The starting design is a 73-residue minibinder that lays two helices against a bacterial dTTP/UTP pyrophosphatase. All structures and changes in binding described here come from a computational model that scores predicted interfaces, and none is measured.

Target sequence: MKNIILASGSPRRHQLLNMIGLQHTVISPTVDEDSIKNSDPIQLAIQLAELKAKEVAHKNQFDLLIAADTIVVLDDKILGKPQTETDAFTMLSLLSGKSHSVITGVTFVNKKMELHSFYVESKVTFSELDNTEISSYIAGGSPMDKAGAYGIQDDLGSLFVKRIDGDYYNVVGLPINQLYNELKHFSPDITEGILRQNSPLNSKV

Starting design: MTRAEMRAELARVQAQFQILQPKWQKLIKQVQAVDDSPEGRKRKAELEGQIAAVDAKIDPKFKRIMELMGALQ

On binder helix 1, Gln21, Trp24 and Gln25 gather around target Pro11, while Ile28 and Gln32 reach the target stretch from Val26 to Ser28. On helix 2, Asp55 hydrogen-bonds to target His14, and Phe62, Met66 and Met69 cover a largely nonpolar surface that includes target Leu16, Tyr168 and Val172. Each trial alters the binder and is compared with the reference, the best design so far.

Trial 1 makes the substitution Q21E in helix 1, where the glutamine rests on target Pro11. It is predicted to improve binding greatly and becomes the reference. Glu21 keeps that packing and forms a salt bridge with target Arg12, which probably outweighs the nearby negative charge of target Asp154. Elsewhere, binder Trp24 loses a hydrogen bond to target His14, and binder Asp59 gains one to target Gln15.

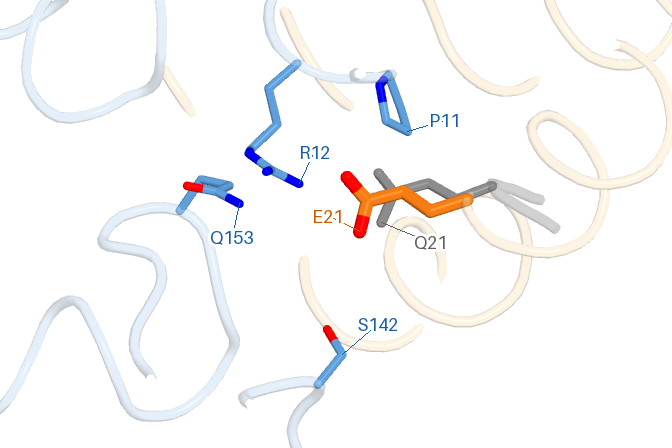
Q21E is shown with the old side chain in gray, the new one in orange, and target Pro11, Arg12, Ser142 and Gln153 in blue. Only one of the repeated predictions is pictured each time, with dashes for its possible hydrogen bonds; some don't hold up in repeat predictions, and the text doesn't count them.

Trial 2, F62R, replaces a helix 2 ring lying against target Gln15, Leu16 and Val172. The variant is far inferior by the score. It cannot be placed reliably on the target, plausibly because a charged arginine is costly to bury against leucine and valine.

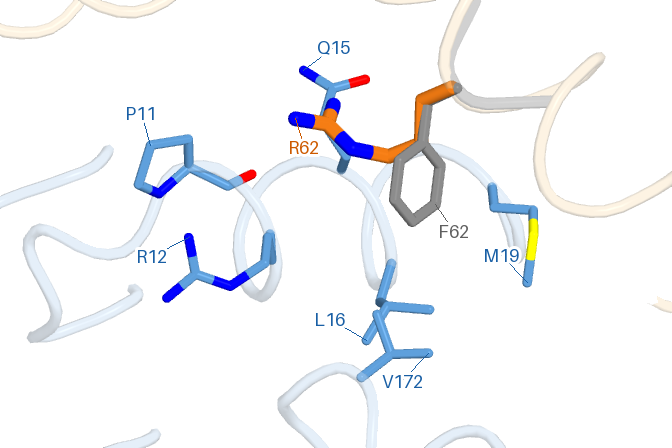
F62R is overlaid on the reference pose near target Gln15, Leu16 and Val172.

In trial 3, D55P changes the helix 2 aspartate that hydrogen-bonds to target His14. This is expected to hurt severely, and no dependable binding arrangement emerges. Proline cannot supply the side-chain hydrogen bond and may also distort the helix.

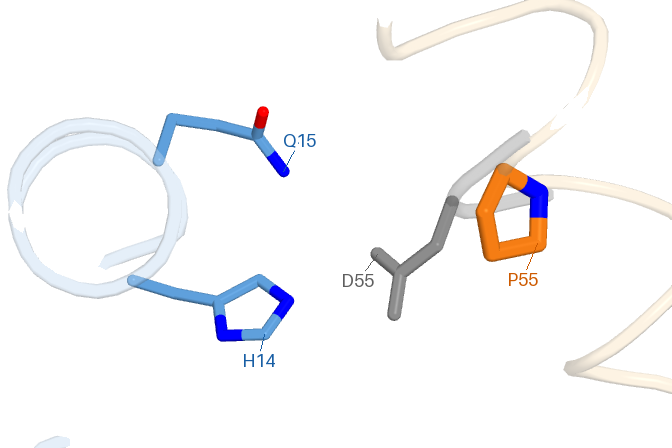
D55P is overlaid on the reference pose beside target His14 and Gln15.

Trial 4, E21K, reverses the charge of the residue that touches target Pro11 and pairs with Arg12. It is predicted to destabilize the complex sharply. The binder's placement becomes uncertain, and repulsion between lysine and the target arginine is a likely cause.

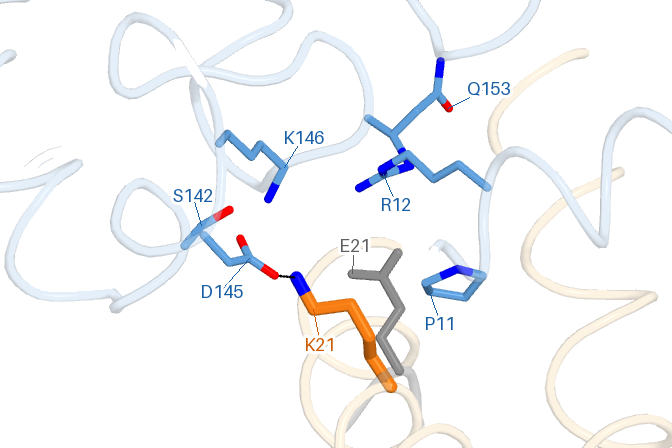
E21K appears with target Pro11, Arg12, Asp145 and Lys146.

Trial 5 introduces A11T in helix 1, where alanine only grazes target Asp155. Predicted binding is essentially unchanged, and the reference stays. Threonine makes equally little contact, suggesting that this position is peripheral.

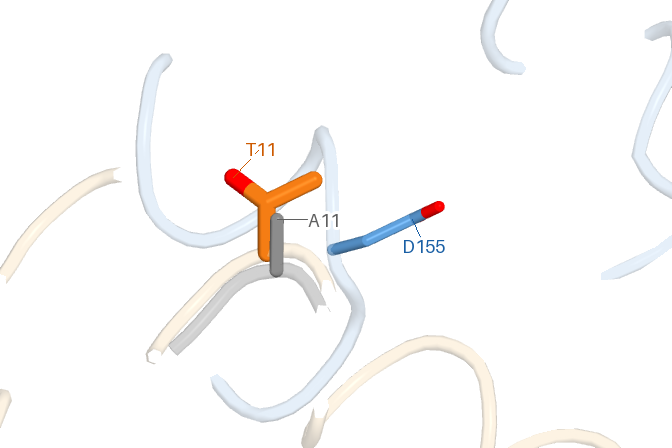
A11T is shown beside target Asp155.

Trial 6 tests W24Y at the helix 1 tryptophan spanning target Ser10, Pro11, His14 and Val26. By the score, tyrosine is inferior. It holds Pro11 and His14 but loses Ser10 and Val26, so the smaller ring seems unable to cover the patch. The hydrogen bond from binder Asp59 to target Gln15 also disappears.

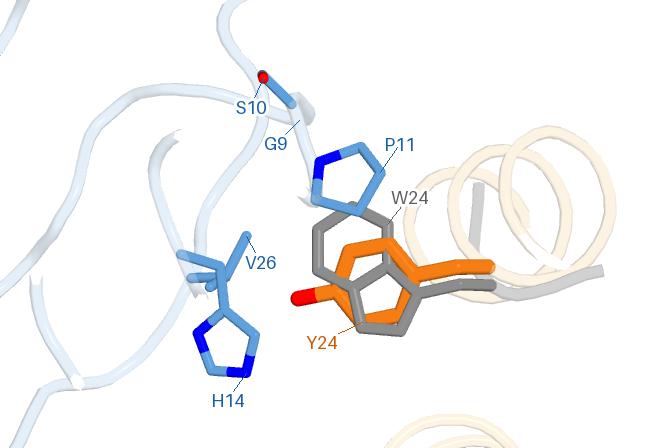
W24Y is shown against target Ser10, Pro11, His14 and Val26.

In trial 7, Q14N shortens a helix 1 glutamine that lies along target Gln153 to Asp155 and hydrogen-bonds to the backbone of Gln153 and Asp154. The substitution is expected to help and is carried forward. Asn14 touches both loop residues but keeps only the bond to Gln153, and binder Glu21 is no longer close to target Asp154. Relief of that repulsion may explain a gain that the direct contacts do not.

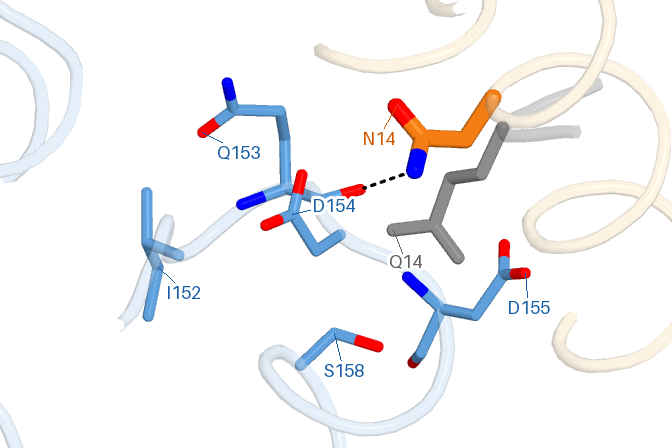
Q14N appears alongside target Gln153, Asp154 and Asp155.

Trial 8, D59E, lengthens the helix 2 acid that hydrogen-bonds to target Gln15. It is predicted to stabilize the complex, and the reference now carries Q21E, Q14N and D59E. Glu59 hardly contacts Gln15, while binder Phe62 gains packing against target Arg12. The benefit may be indirect, arising from that adjustment or from glutamate's greater preference for helices.

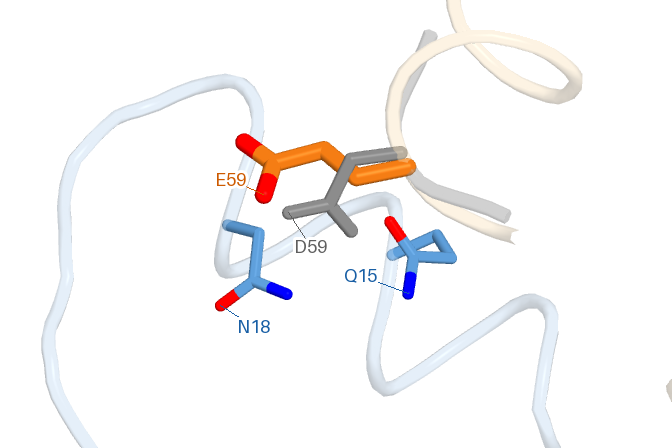
D59E is shown with target Gln15 and Asn18.

Trial 9, D55F, puts an aromatic ring in place of the aspartate bonded to target His14. The result is far inferior by the score. Phe55 lies against target His14 and Gln15 without a hydrogen bond, and binder Trp24 and Ile58 lose contact with target Ser10 and Gln15, respectively. Together with D55P, this suggests that His14 needs a compact polar partner.

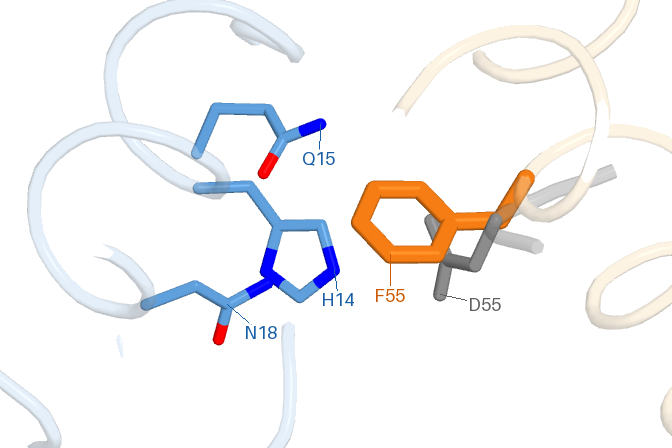
D55F is drawn with target His14, Gln15 and Asn18.

Trial 10 makes Q25E in helix 1, where glutamine touches target Pro11 and hydrogen-bonds to the backbone of Gly9. The variant is about level with the reference by the score and is not kept. Glu25 retains the proline contact without the hydrogen bond, which therefore seems to contribute little.

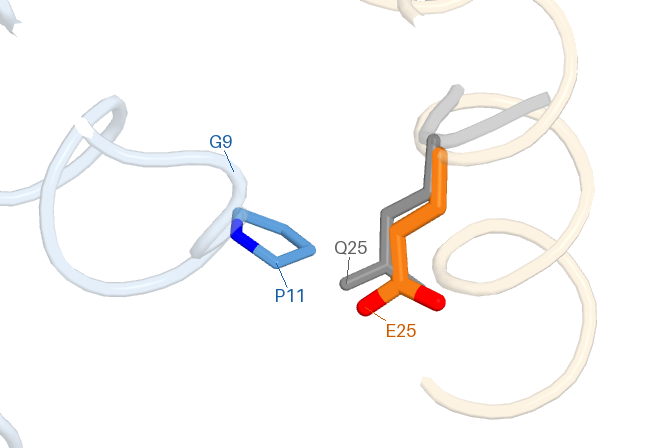
Q25E appears next to target Gly9 and Pro11.

In trial 11, M69S trims a helix 2 methionine that meets target Ile152, Ser158 and Tyr168. Little change in binding is expected, and the reference keeps methionine. Serine only brushes target Gln153 and Tyr168, so the bulk at this end of the helix appears dispensable.

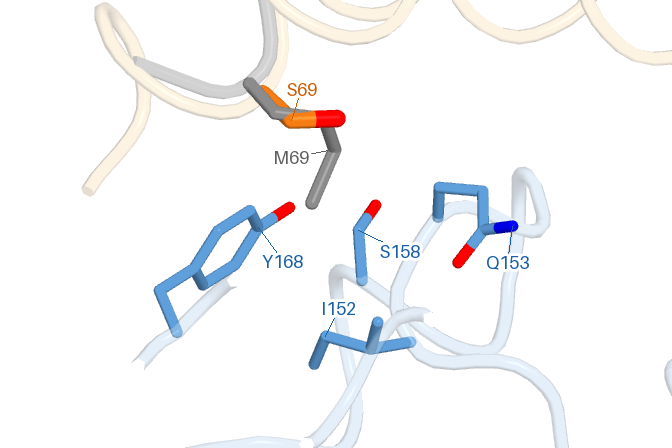
M69S is shown among target Ile152, Gln153, Ser158 and Tyr168.

Trial 12, W24N, exchanges the ring system covering target Ser10, Pro11, His14 and Val26 for a small amide. It is predicted to impair binding severely, and the model finds no convincing way to seat the binder. The order of tryptophan, then tyrosine, then asparagine is consistent with a need for a broad aromatic surface.

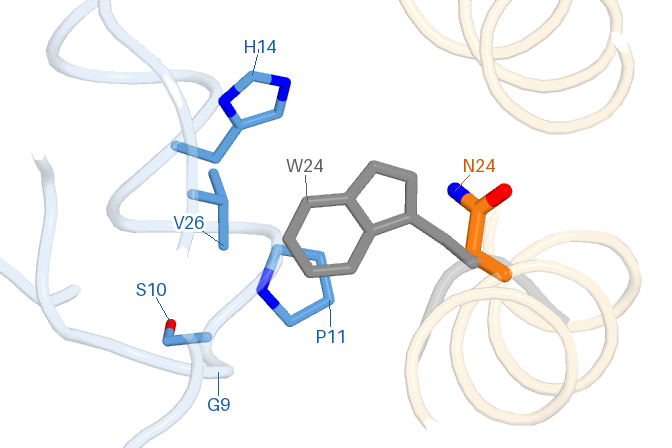
W24N is overlaid on the reference pose near target Ser10, Pro11, His14 and Val26.

Trial 13, I58V, removes one carbon from a helix 2 side chain resting on target Gln15. The predicted effect is negligible, and isoleucine stays. Valine still reaches Gln15, which probably explains the tolerance.

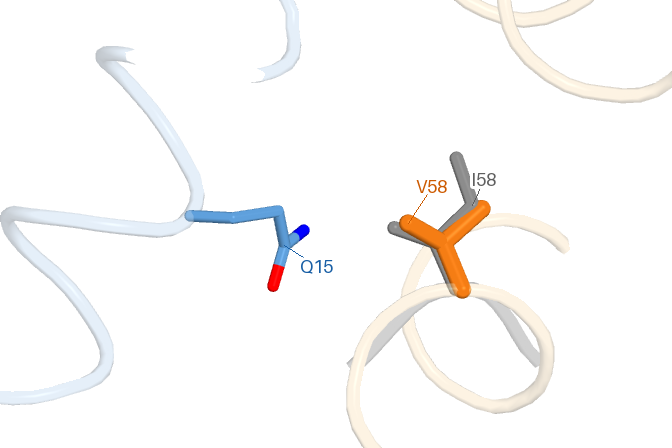
I58V is drawn beside target Gln15.

In trial 14, E21D shortens the acid that sits on target Pro11 and pairs with Arg12. This is expected to hurt greatly. Asp21 keeps the proline contact but forms no salt bridge, and binder Phe62 also loses Arg12. A new hydrogen bond from binder Glu59 to target Asn18 does not make up the difference. The negative charge apparently helps only when it can reach the arginine.

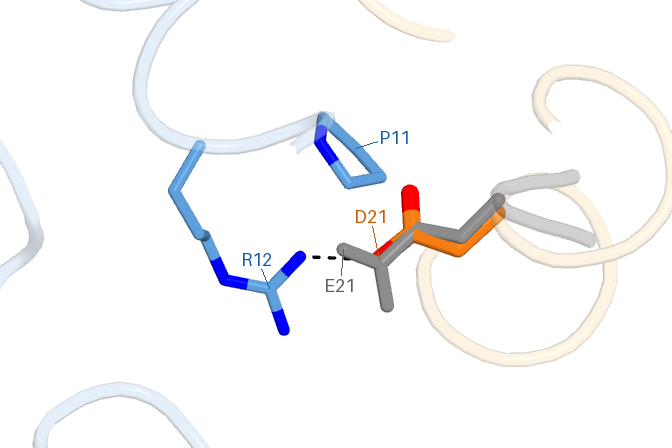
E21D is shown with target Pro11 and Arg12.

Trial 15 applies Q32I to the helix 1 glutamine that contacts target Ile27 and Ser28 and hydrogen-bonds to the Ser28 backbone. The substitution is predicted to destabilize the complex strongly. Isoleucine touches both residues but cannot form the bond, a likely source of the penalty. Farther away, binder Asn14 and Met69 lose packing with target Gln153 and Tyr168, respectively.

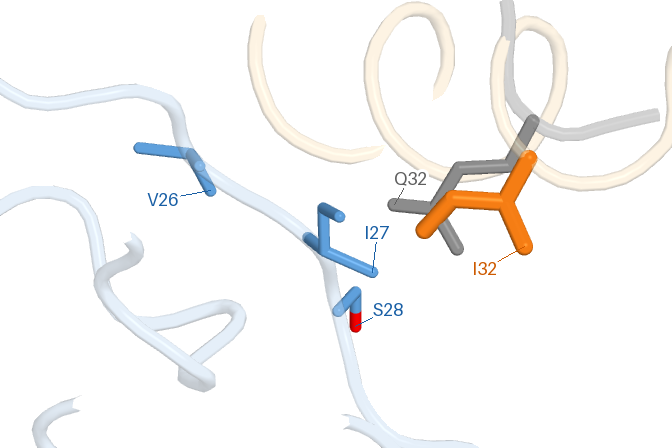
Q32I appears with target Val26, Ile27 and Ser28.

Trial 16, Q32V, puts a smaller branched residue in place of the same glutamine bonded to target Ser28. It is inferior to the reference by the score. Valine touches only Ser28, which binder Ile28 now contacts too. Both nonpolar replacements give up the backbone hydrogen bond, and valine may cost less because the distant contacts survive.

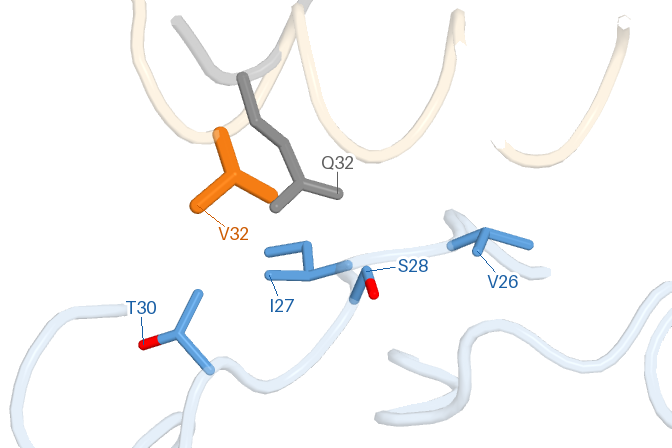
Q32V is drawn with target Val26, Ile27, Ser28 and Thr30.

Trial 17, E21M, swaps the glutamate engaging target Pro11 and Arg12 for an uncharged side chain of similar length. It is predicted to impair binding. Methionine preserves the proline contact but lacks the salt bridge. Its penalty is milder than that of lysine or aspartate, perhaps because it brings no repelling or unpaired charge to the interface.

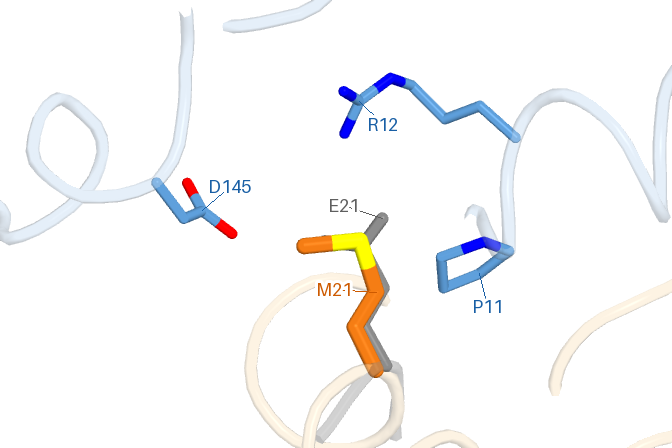
E21M is shown near target Pro11, Arg12 and Asp145.

The best design overall combines Q14N, Q21E and D59E. It is far superior to the starting design by the score, and its interface is predicted with confidence.

Final design: MTRAEMRAELARVNAQFQILEPKWQKLIKQVQAVDDSPEGRKRKAELEGQIAAVDAKIEPKFKRIMELMGALQ

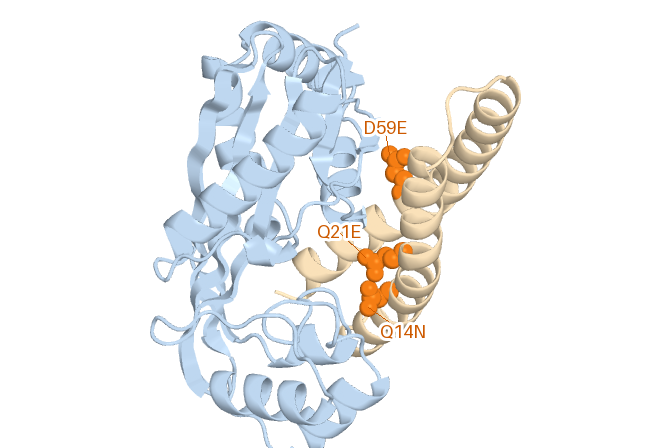
The final complex is shown with the target in pale blue, the binder in pale orange, and the side chains changed by Q14N, Q21E and D59E as orange spheres.

The predictions favor a binder anchored around target Pro11, Arg12 and His14. That calls for glutamate at binder position 21, long enough to pair with the arginine, a broad tryptophan ring at 24, and aspartate at 55 to hydrogen-bond with the histidine. On either side, they favor phenylalanine at 62 against target Leu16 and Val172, and glutamine at 32 to bond with the backbone of target Ser28. Asparagine at 14 and glutamate at 59 are also preferred, for less certain reasons, while positions 11, 25, 58 and 69 each tolerate the one substitution tried. The changes expected to hurt, and so best avoided, are shortening, neutralizing or reversing the acid at 21, shrinking the ring at 24, placing arginine at 62, and trading the hydrogen bonds at 32 or 55 for nonpolar side chains, including proline at 55.